# Designing a minibinder for a Thermaceae four helix bundle

The surface this binder covers is mostly helical, with an aromatic stretch of loop at one edge and charged side chains scattered among nonpolar ones. It belongs to a four helix bundle protein from Thermaceae. All structures and effects here come from computation, not from experiment.

Target sequence: MAEGRGQRAEGKKWQLAKTGFFALEDLEIYQLSVELAYEVYKLVKSFPDDEKYALTSQLKRASTSVTLNIAEGRGRGSDKDFAKFLFQARGSLLEVVAGFHLAERFGYIQRDHTQPIYATANDLASKLTAFIKTLGG

Starting binder, 72 residues: DDDDEERALVRELIRLLRELQRKIDDDDDDDNDEAVEILFKAFEGIEFMGSSEGGAPALKSAIKEVRKPLAQ

This is the structural model for those sequences.
């Protein structure tokens, strides 16, 4: 009794679960990246104005780069290209985490507000790493 | 073949979204909320593009919407 994606015990396959541009496995990664980017845009509004073209801009760009790299990789015709863009997405994700660590140190935002970002980023990083392995990367 | 067209349209949409994000970051104007809304609506729409029907028209429509704030 095997199941496809999300049905580990039964072995049913991803093609049964595909519902759009993304398969279910990479859909979850994409959705998490959009949620992360949206939350980053909300949180950086509390940063001082003199960071607008510095840390604020860097965090906004890094967060949307996660999303855009996942989408672009999915739009490529090979697993090798997809994995390449997923590696880039993971790098941008680490940049988001590092940027918020700096924001905490600078006193722009407190840990209780950044902790959800870290939780989502950690979950997304694990999923990206696992998915890259399935693509042979 | 439709998959090739959709992939090309997604690449164009992504190129435009990167440009829009840069414009939002560079603009000193506080009325960028519309551009940010367009950005995230396009992100959400991408997941449904390439479904069983009509992915190319949805992608073309999204590209048209993203081009509006870029033309200004």
């Amino acid at each position: 009794m095997a199941e496809g994606r999300g049905q580990r015990a039964e072995g049913k396959k991803w093609q049964l679960a595909k519902t759009g541009f993304f398969a279910l496995e990479d859909l979850e990664i994409y959705q998490l990246s959009v949620e992360l980017a949206y939350e980053v845009y909300k949180l950086v509004k509390s940063f001082p104005d003199d960071e607008k073209y510095a840390l604020t801009s860097q965090l906004k760009r890094a967060s949307t780069s996660v999303t855009l790299n996942i989408a672009e990789g999915r739009g490529r015709g090979s697993d090798k290209d997809f994995a390449k863009f997923l590696f880039q997405a993971r790098g941008s994700l680490l940049e988001v985490v590092a940027g918020f660590h700096l924001a905490e140190r600078f006193g722009y935002i407190q840990r209780d507000h950044t902790q959800p970002i870290y939780a989502t980023a950690n979950d997304l990083a694990s999923k990206l790493t696992a998915f890259i392995k399935t693509l042979g990367g | 073949d439709d998959d090739d067209e959709e992939r090309a349209l997604v690449r164009e949409l992504i190129r435009l979204l990167r440009e829009l994000q840069r414009k939002i970051d560079d603009d000193d104007d506080d009325d960028n909320d519309e551009a940010v809304e367009i950005l995230f609506k396009a992100f959400e729409g991408i997941e449904f593009m390439g479904s069983s029907e009509g992915g190319a028209p949805a992608l073309k429509s999204a590209i048209k919407e993203v081009r509006k704030p870029l033309a200004q």

Each trial changes the running best binder, initially this one, and is compared with it.

## The binder's first two helices

Q: What does Leu17→Tyr + Phe40→Asp do?

A: The predicted effect is negative. Originally Leu17, in helix 1, touches target Leu68, while Phe40, in helix 2, lies against target Ala37, Tyr38 and Tyr41. The variant cannot be placed reliably, and either change could be responsible.

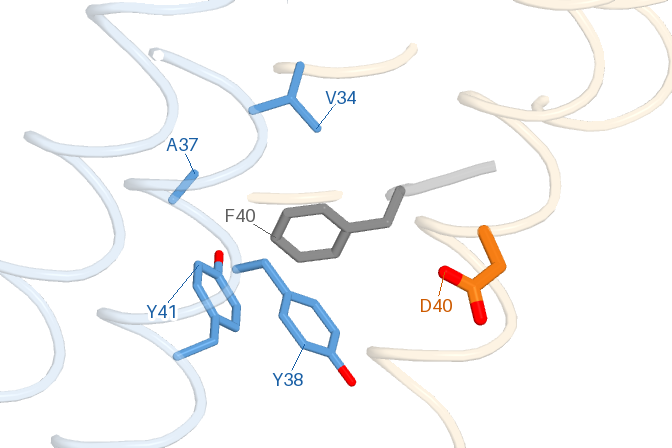
Phe40→Asp overlaid on the earlier pose near target Ala37, Tyr38 and Tyr41, with the old side chain gray, the new one orange and target residues blue. These views use one predicted model apiece and draw its polar contacts as dashes; some don't hold up in repeat predictions, and the text doesn't count them.

Q: What about Phe40→Ile alone?

A: It scores far below the running best, with no dependable binding mode. Isoleucine is nonpolar too, so the target's tyrosines probably need the shape and reach of the phenyl ring.

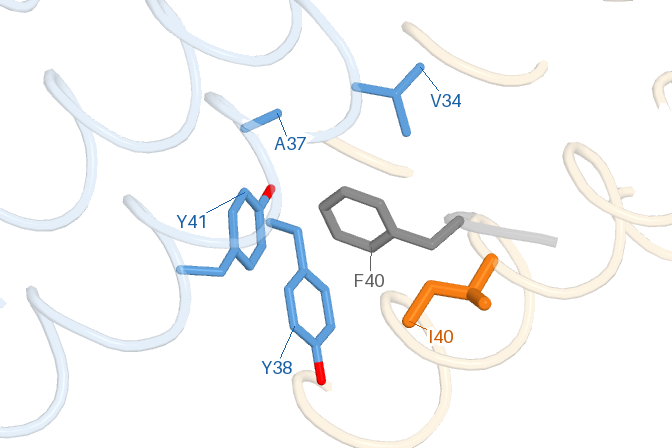
Phe40→Ile overlaid on the earlier pose near target Val34, Ala37, Tyr38 and Tyr41.

Q: How does Ile14→Val fare in helix 1?

A: It is predicted to be tolerated, but is not kept. Valine retains target Ala71 and Glu72 and adds Leu68, suggesting that the missing carbon matters little.

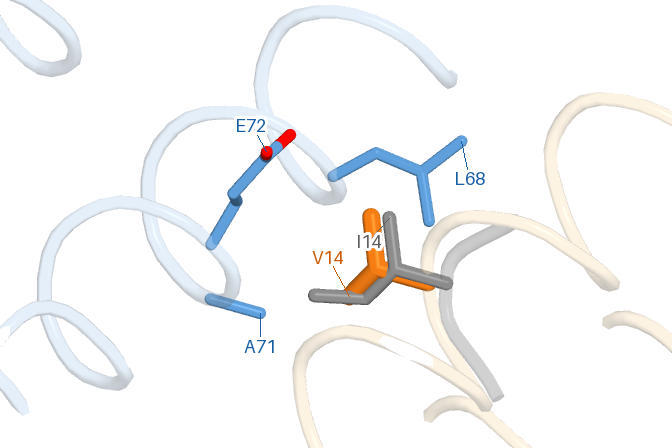
Ile14→Val beside target Leu68, Ala71 and Glu72.

Q: What follows from Arg18→Val + Phe40→Tyr?

A: The pair is predicted to be severely damaging, and its placement is uncertain. Valine cannot reproduce Arg18's hydrogen bond to target Asn69 or its salt bridge with target Glu72. Tyrosine adds a hydroxyl at an apparently sensitive site, so both changes are suspect.

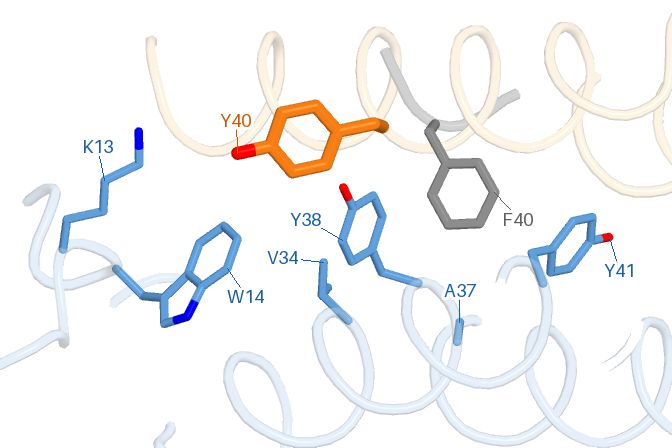
Phe40→Tyr with target residues including Ala37, Tyr38 and Tyr41.

Q: How does Gln21→Leu, further along helix 1, compare?

A: It is far inferior by the score. Glutamine rests against target Arg61 and Thr64, whereas with leucine no trustworthy pose emerges. This polar neighbourhood may need the amide.

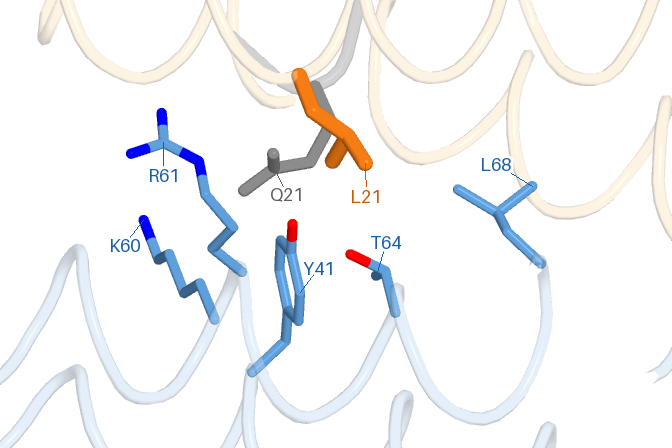
Gln21→Leu overlaid on the earlier pose near target Arg61, Thr64 and Leu68.

## The loops and nearby helix positions

Q: What comes of Asn32→Gln + Met49→His, both in loops?

A: The predicted effect is neutral, and neither is kept. Position 32 has no lasting target contact either way. Position 49 loses its backbone hydrogen bond with target Phe21, and the binder shifts. New contacts from its Val10 to target Phe22, and its Leu13 to target Phe21 and Phe22, may compensate.

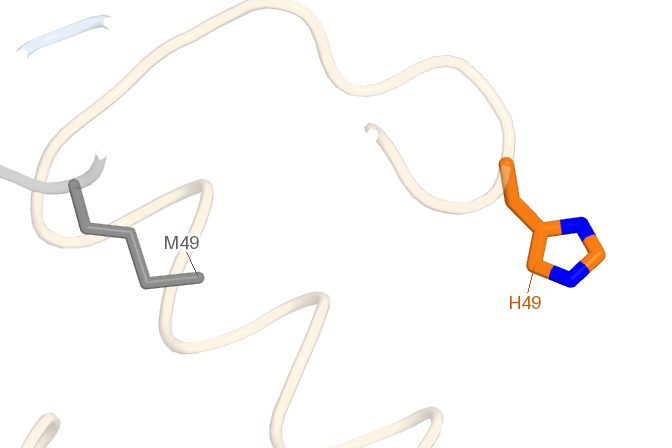
Met49→His, with the old binder overlaid on the new pose and no target residue close enough to draw.

Q: What does Arg7→Gln + Asp25→Ile do in helix 1?

A: The pair is predicted to be advantageous and becomes the running best. Position 7 now only grazes target Gly75. Ile25 trades a salt bridge with target Arg61 for packing against target Ser57, Lys60 and Arg61, plausibly using the carbon stems of those long side chains. Binder Gln21 also gains hydrogen bonds to target Ser65 and the Arg61 backbone. Neither change is tested alone.

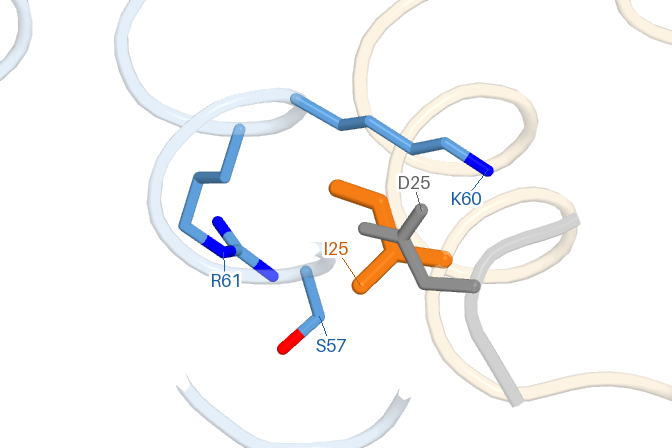
Asp25→Ile beside target Ser57, Lys60 and Arg61.

Q: And Asp27→Glu + Phe43→Tyr?

A: This scores far below the running best, without a reliable pose. Loop residue Asp27 only brushes target Tyr53, but Phe43, in helix 2, sits among target Val34, Thr64, Thr67 and Leu68. A hydroxyl may fit poorly there.

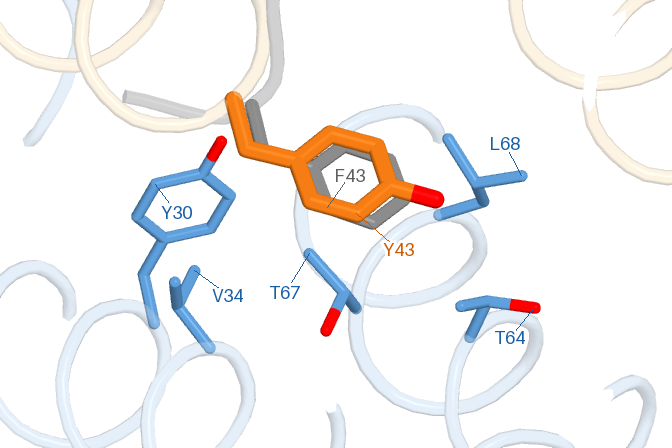
Phe43→Tyr among target Tyr30, Val34, Thr64, Thr67 and Leu68.

Q: How does Glu47→Arg + Ala58→His fare?

A: It is predicted to be tolerated, though not adopted. Position 47, in helix 2, keeps target Leu27 but loses target Phe22 and a backbone hydrogen bond with target Phe21, which therefore seem dispensable. Position 58, in helix 3, has no steady contact before or after.

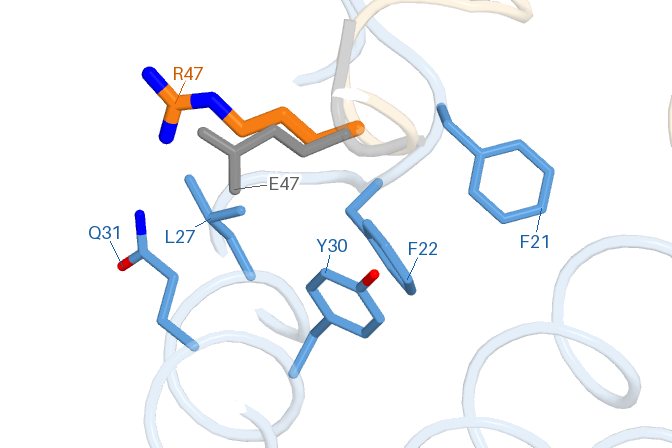
Glu47→Arg near target Phe21, Phe22, Leu27, Tyr30 and Gln31.

Q: What happens with Asp29→Glu + Phe43→Tyr?

A: The predicted effect is strongly negative, and the pose is again uncertain. Loop residue Asp29 makes only glancing contact with target Lys52. Tyr43 has now accompanied two different mild loop changes with the same result, making it the likely cause.

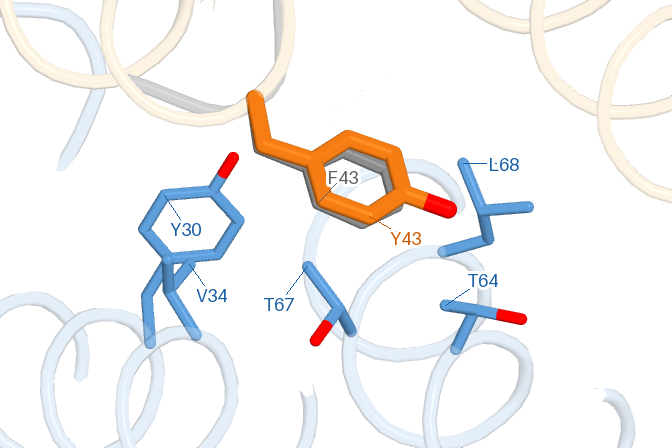
Phe43→Tyr beside target Val34, Thr64, Thr67 and Leu68.

## The helical faces

Q: What does Ile14→Phe + Gln21→Val bring?

A: The variant is inferior by the score. Phe14 keeps target Ala71 and Glu72 and adds Leu68. Val21 touches only target Thr64, giving up glutamine's hydrogen bonds to target Thr64, Ser65 and the Arg61 backbone. That loss is the likelier explanation, though Phe14 may contribute.

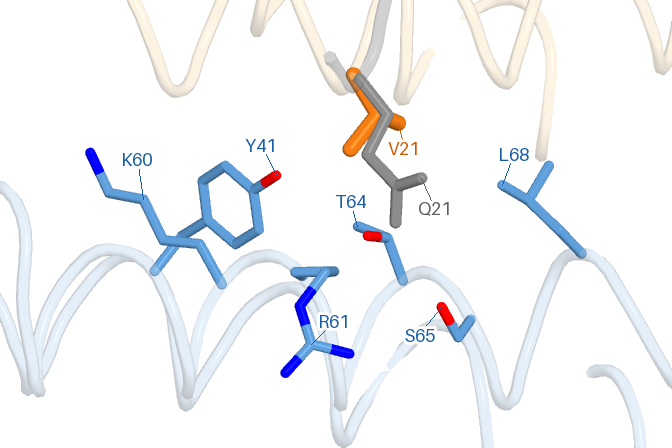
Gln21→Val near target Arg61, Thr64, Ser65 and Leu68.

Q: What about Glu44→Arg in helix 2?

A: It scores far above the running best and replaces it. Both side chains merely skim target Tyr30, so the contacts do not explain the gain. A positive charge may better suit the nearby target Glu35.

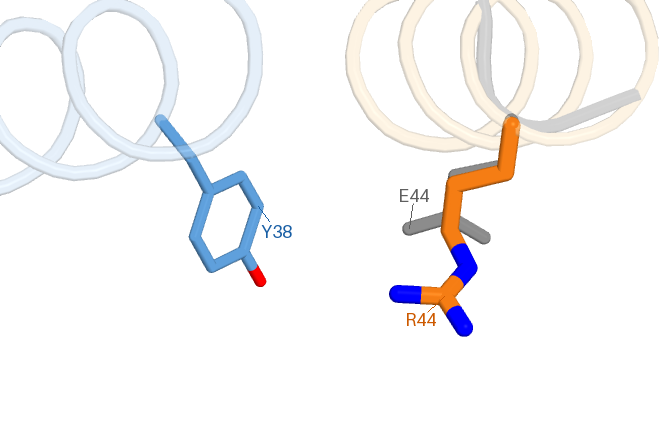
Glu44→Arg near target Tyr38.

Q: How does Gln21→Leu fare on this background?

A: It is predicted to be damaging. Leucine touches only target Thr64, losing target Leu68 and the hydrogen bonds to target Arg61, Thr64 and Ser65. This single change supports the inference that the amide matters.

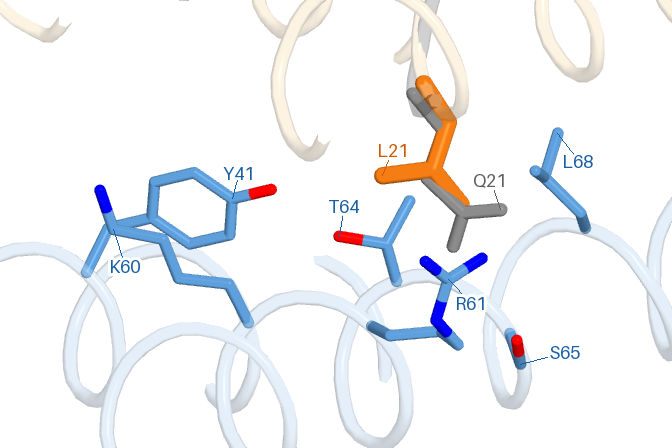
Gln21→Leu beside target Arg61, Thr64, Ser65 and Leu68.

Q: What does Glu37→Phe do in helix 2?

A: It scores below the running best. Neither residue holds a steady target contact in this comparison, leaving the drop unexplained.

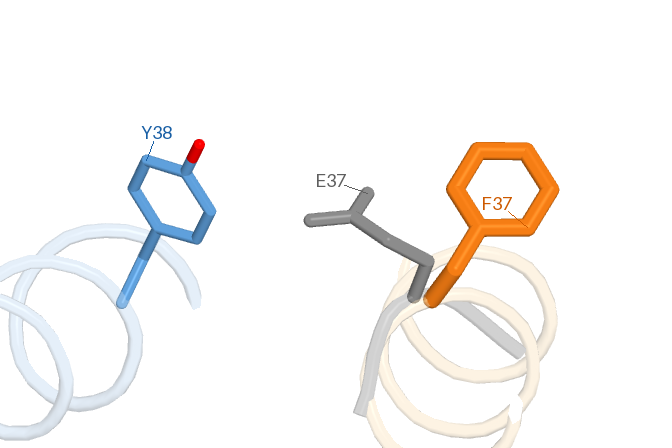
Glu37→Phe near target Tyr38.

Q: And Val10→Tyr + Phe43→Met?

A: The predicted effect is positive, and both are carried forward. In helix 1, Val10 touches only target Phe21. Tyrosine also reaches target Ala71 and Gly75 and hydrogen bonds to the Ala71 backbone. Met43 keeps target Thr67, Leu68 and a backbone hydrogen bond to target Tyr30, but loses target Val34 and Thr64.

Elsewhere, binder Arg18 gains a hydrogen bond to the target Leu68 backbone, and binder Leu59 meets target Phe21 as binder Ile46 and Met49 let go of it. The credit cannot be divided between the two changes.

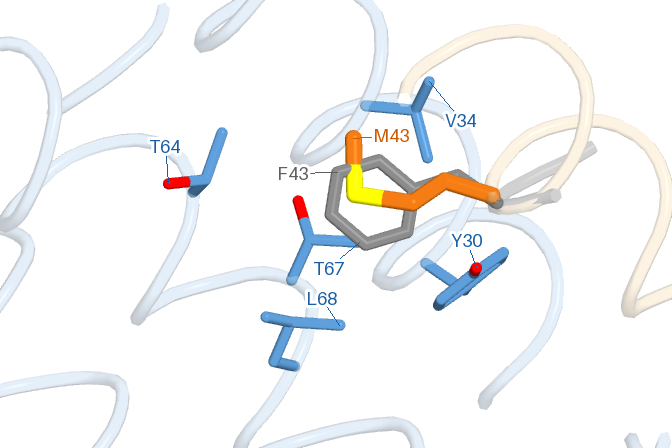
Phe43→Met among target Tyr30, Val34, Thr64, Thr67 and Leu68.

## The interface's edges

Q: What comes of Asp1→Ser + Asp3→Glu at the N-terminus?

A: It scores level with the running best, which stays. Neither position engages the target steadily, before or after.

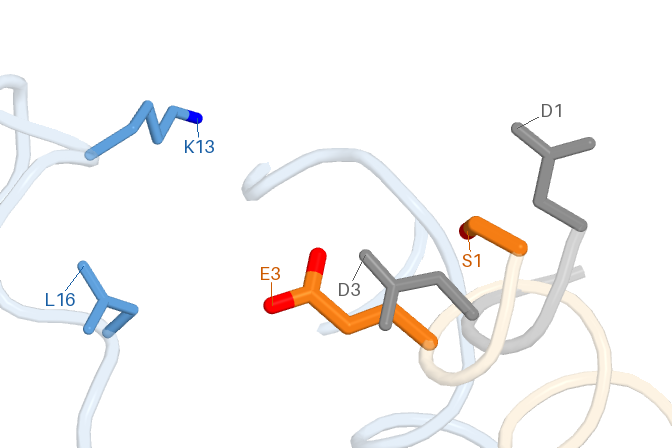
Asp1→Ser + Asp3→Glu with target Lys13 and Leu16.

Q: How does Val36→Gly + Ser51→Trp compare?

A: It is far inferior by the score. Glycine gives up valine's contact with target Tyr41 and may loosen helix 2. In the loop, Trp51 reaches target Lys18 where serine had no stable partner, while binder Arg18, Gln21 and Ile25 each lose a contact. Either change could be at fault.

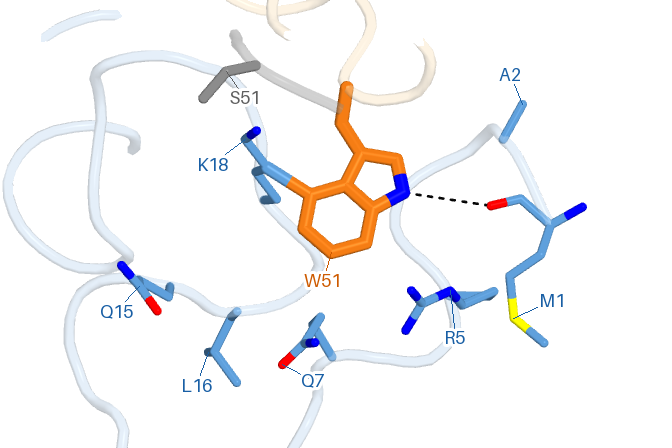
Ser51→Trp near target Gln15, Leu16 and Lys18.

## What this target wants

The best design carries Arg7→Gln + Val10→Tyr + Asp25→Ile + Phe43→Met + Glu44→Arg and scores far above the start, with a confidently predicted interface.

Its sequence: DDDDEEQALYRELIRLLRELQRKIIDDDDDDNDEAVEILFKAMRGIEFMGSSEGGAPALKSAIKEVRKPLAQ

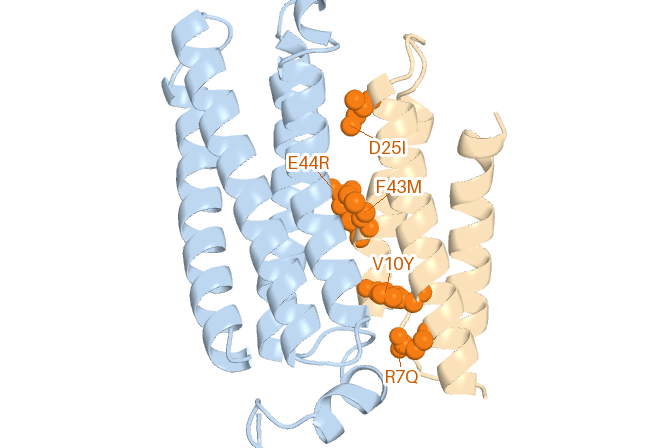
The whole final complex, target pale blue and binder pale orange, with side chains that differ from the start as orange spheres.

On binder helix 1, the predictions favor glutamine at 21, hydrogen bonding to target Arg61, Thr64 and Ser65. The best design pairs Leu17 with target Leu68 and Arg18 with target Asn69 and Glu72, while position 14 accepts isoleucine or valine. Tyr10 reaching target Ala71 and nonpolar Ile25 against target Lys60 and Arg61 are favored too, though each arrives with another change. In the following loop, Asp28 holds target Lys52 and Tyr53.

On helix 2, they favor phenylalanine at 40 against target Tyr38 and Tyr41, and methionine or phenylalanine at 43 against target Thr67 and Leu68. They also favor arginine at 44 and glutamate at 37, which in the final model form a salt bridge with target Glu35 and a hydrogen bond with target Tyr38, respectively.

The predictions argue against leucine at 21, isoleucine at 40 and phenylalanine at 37. From paired changes only, they also caution against tyrosine at 43, valine at 21, aspartate or tyrosine at 40, and glycine at 36 with tryptophan at 51.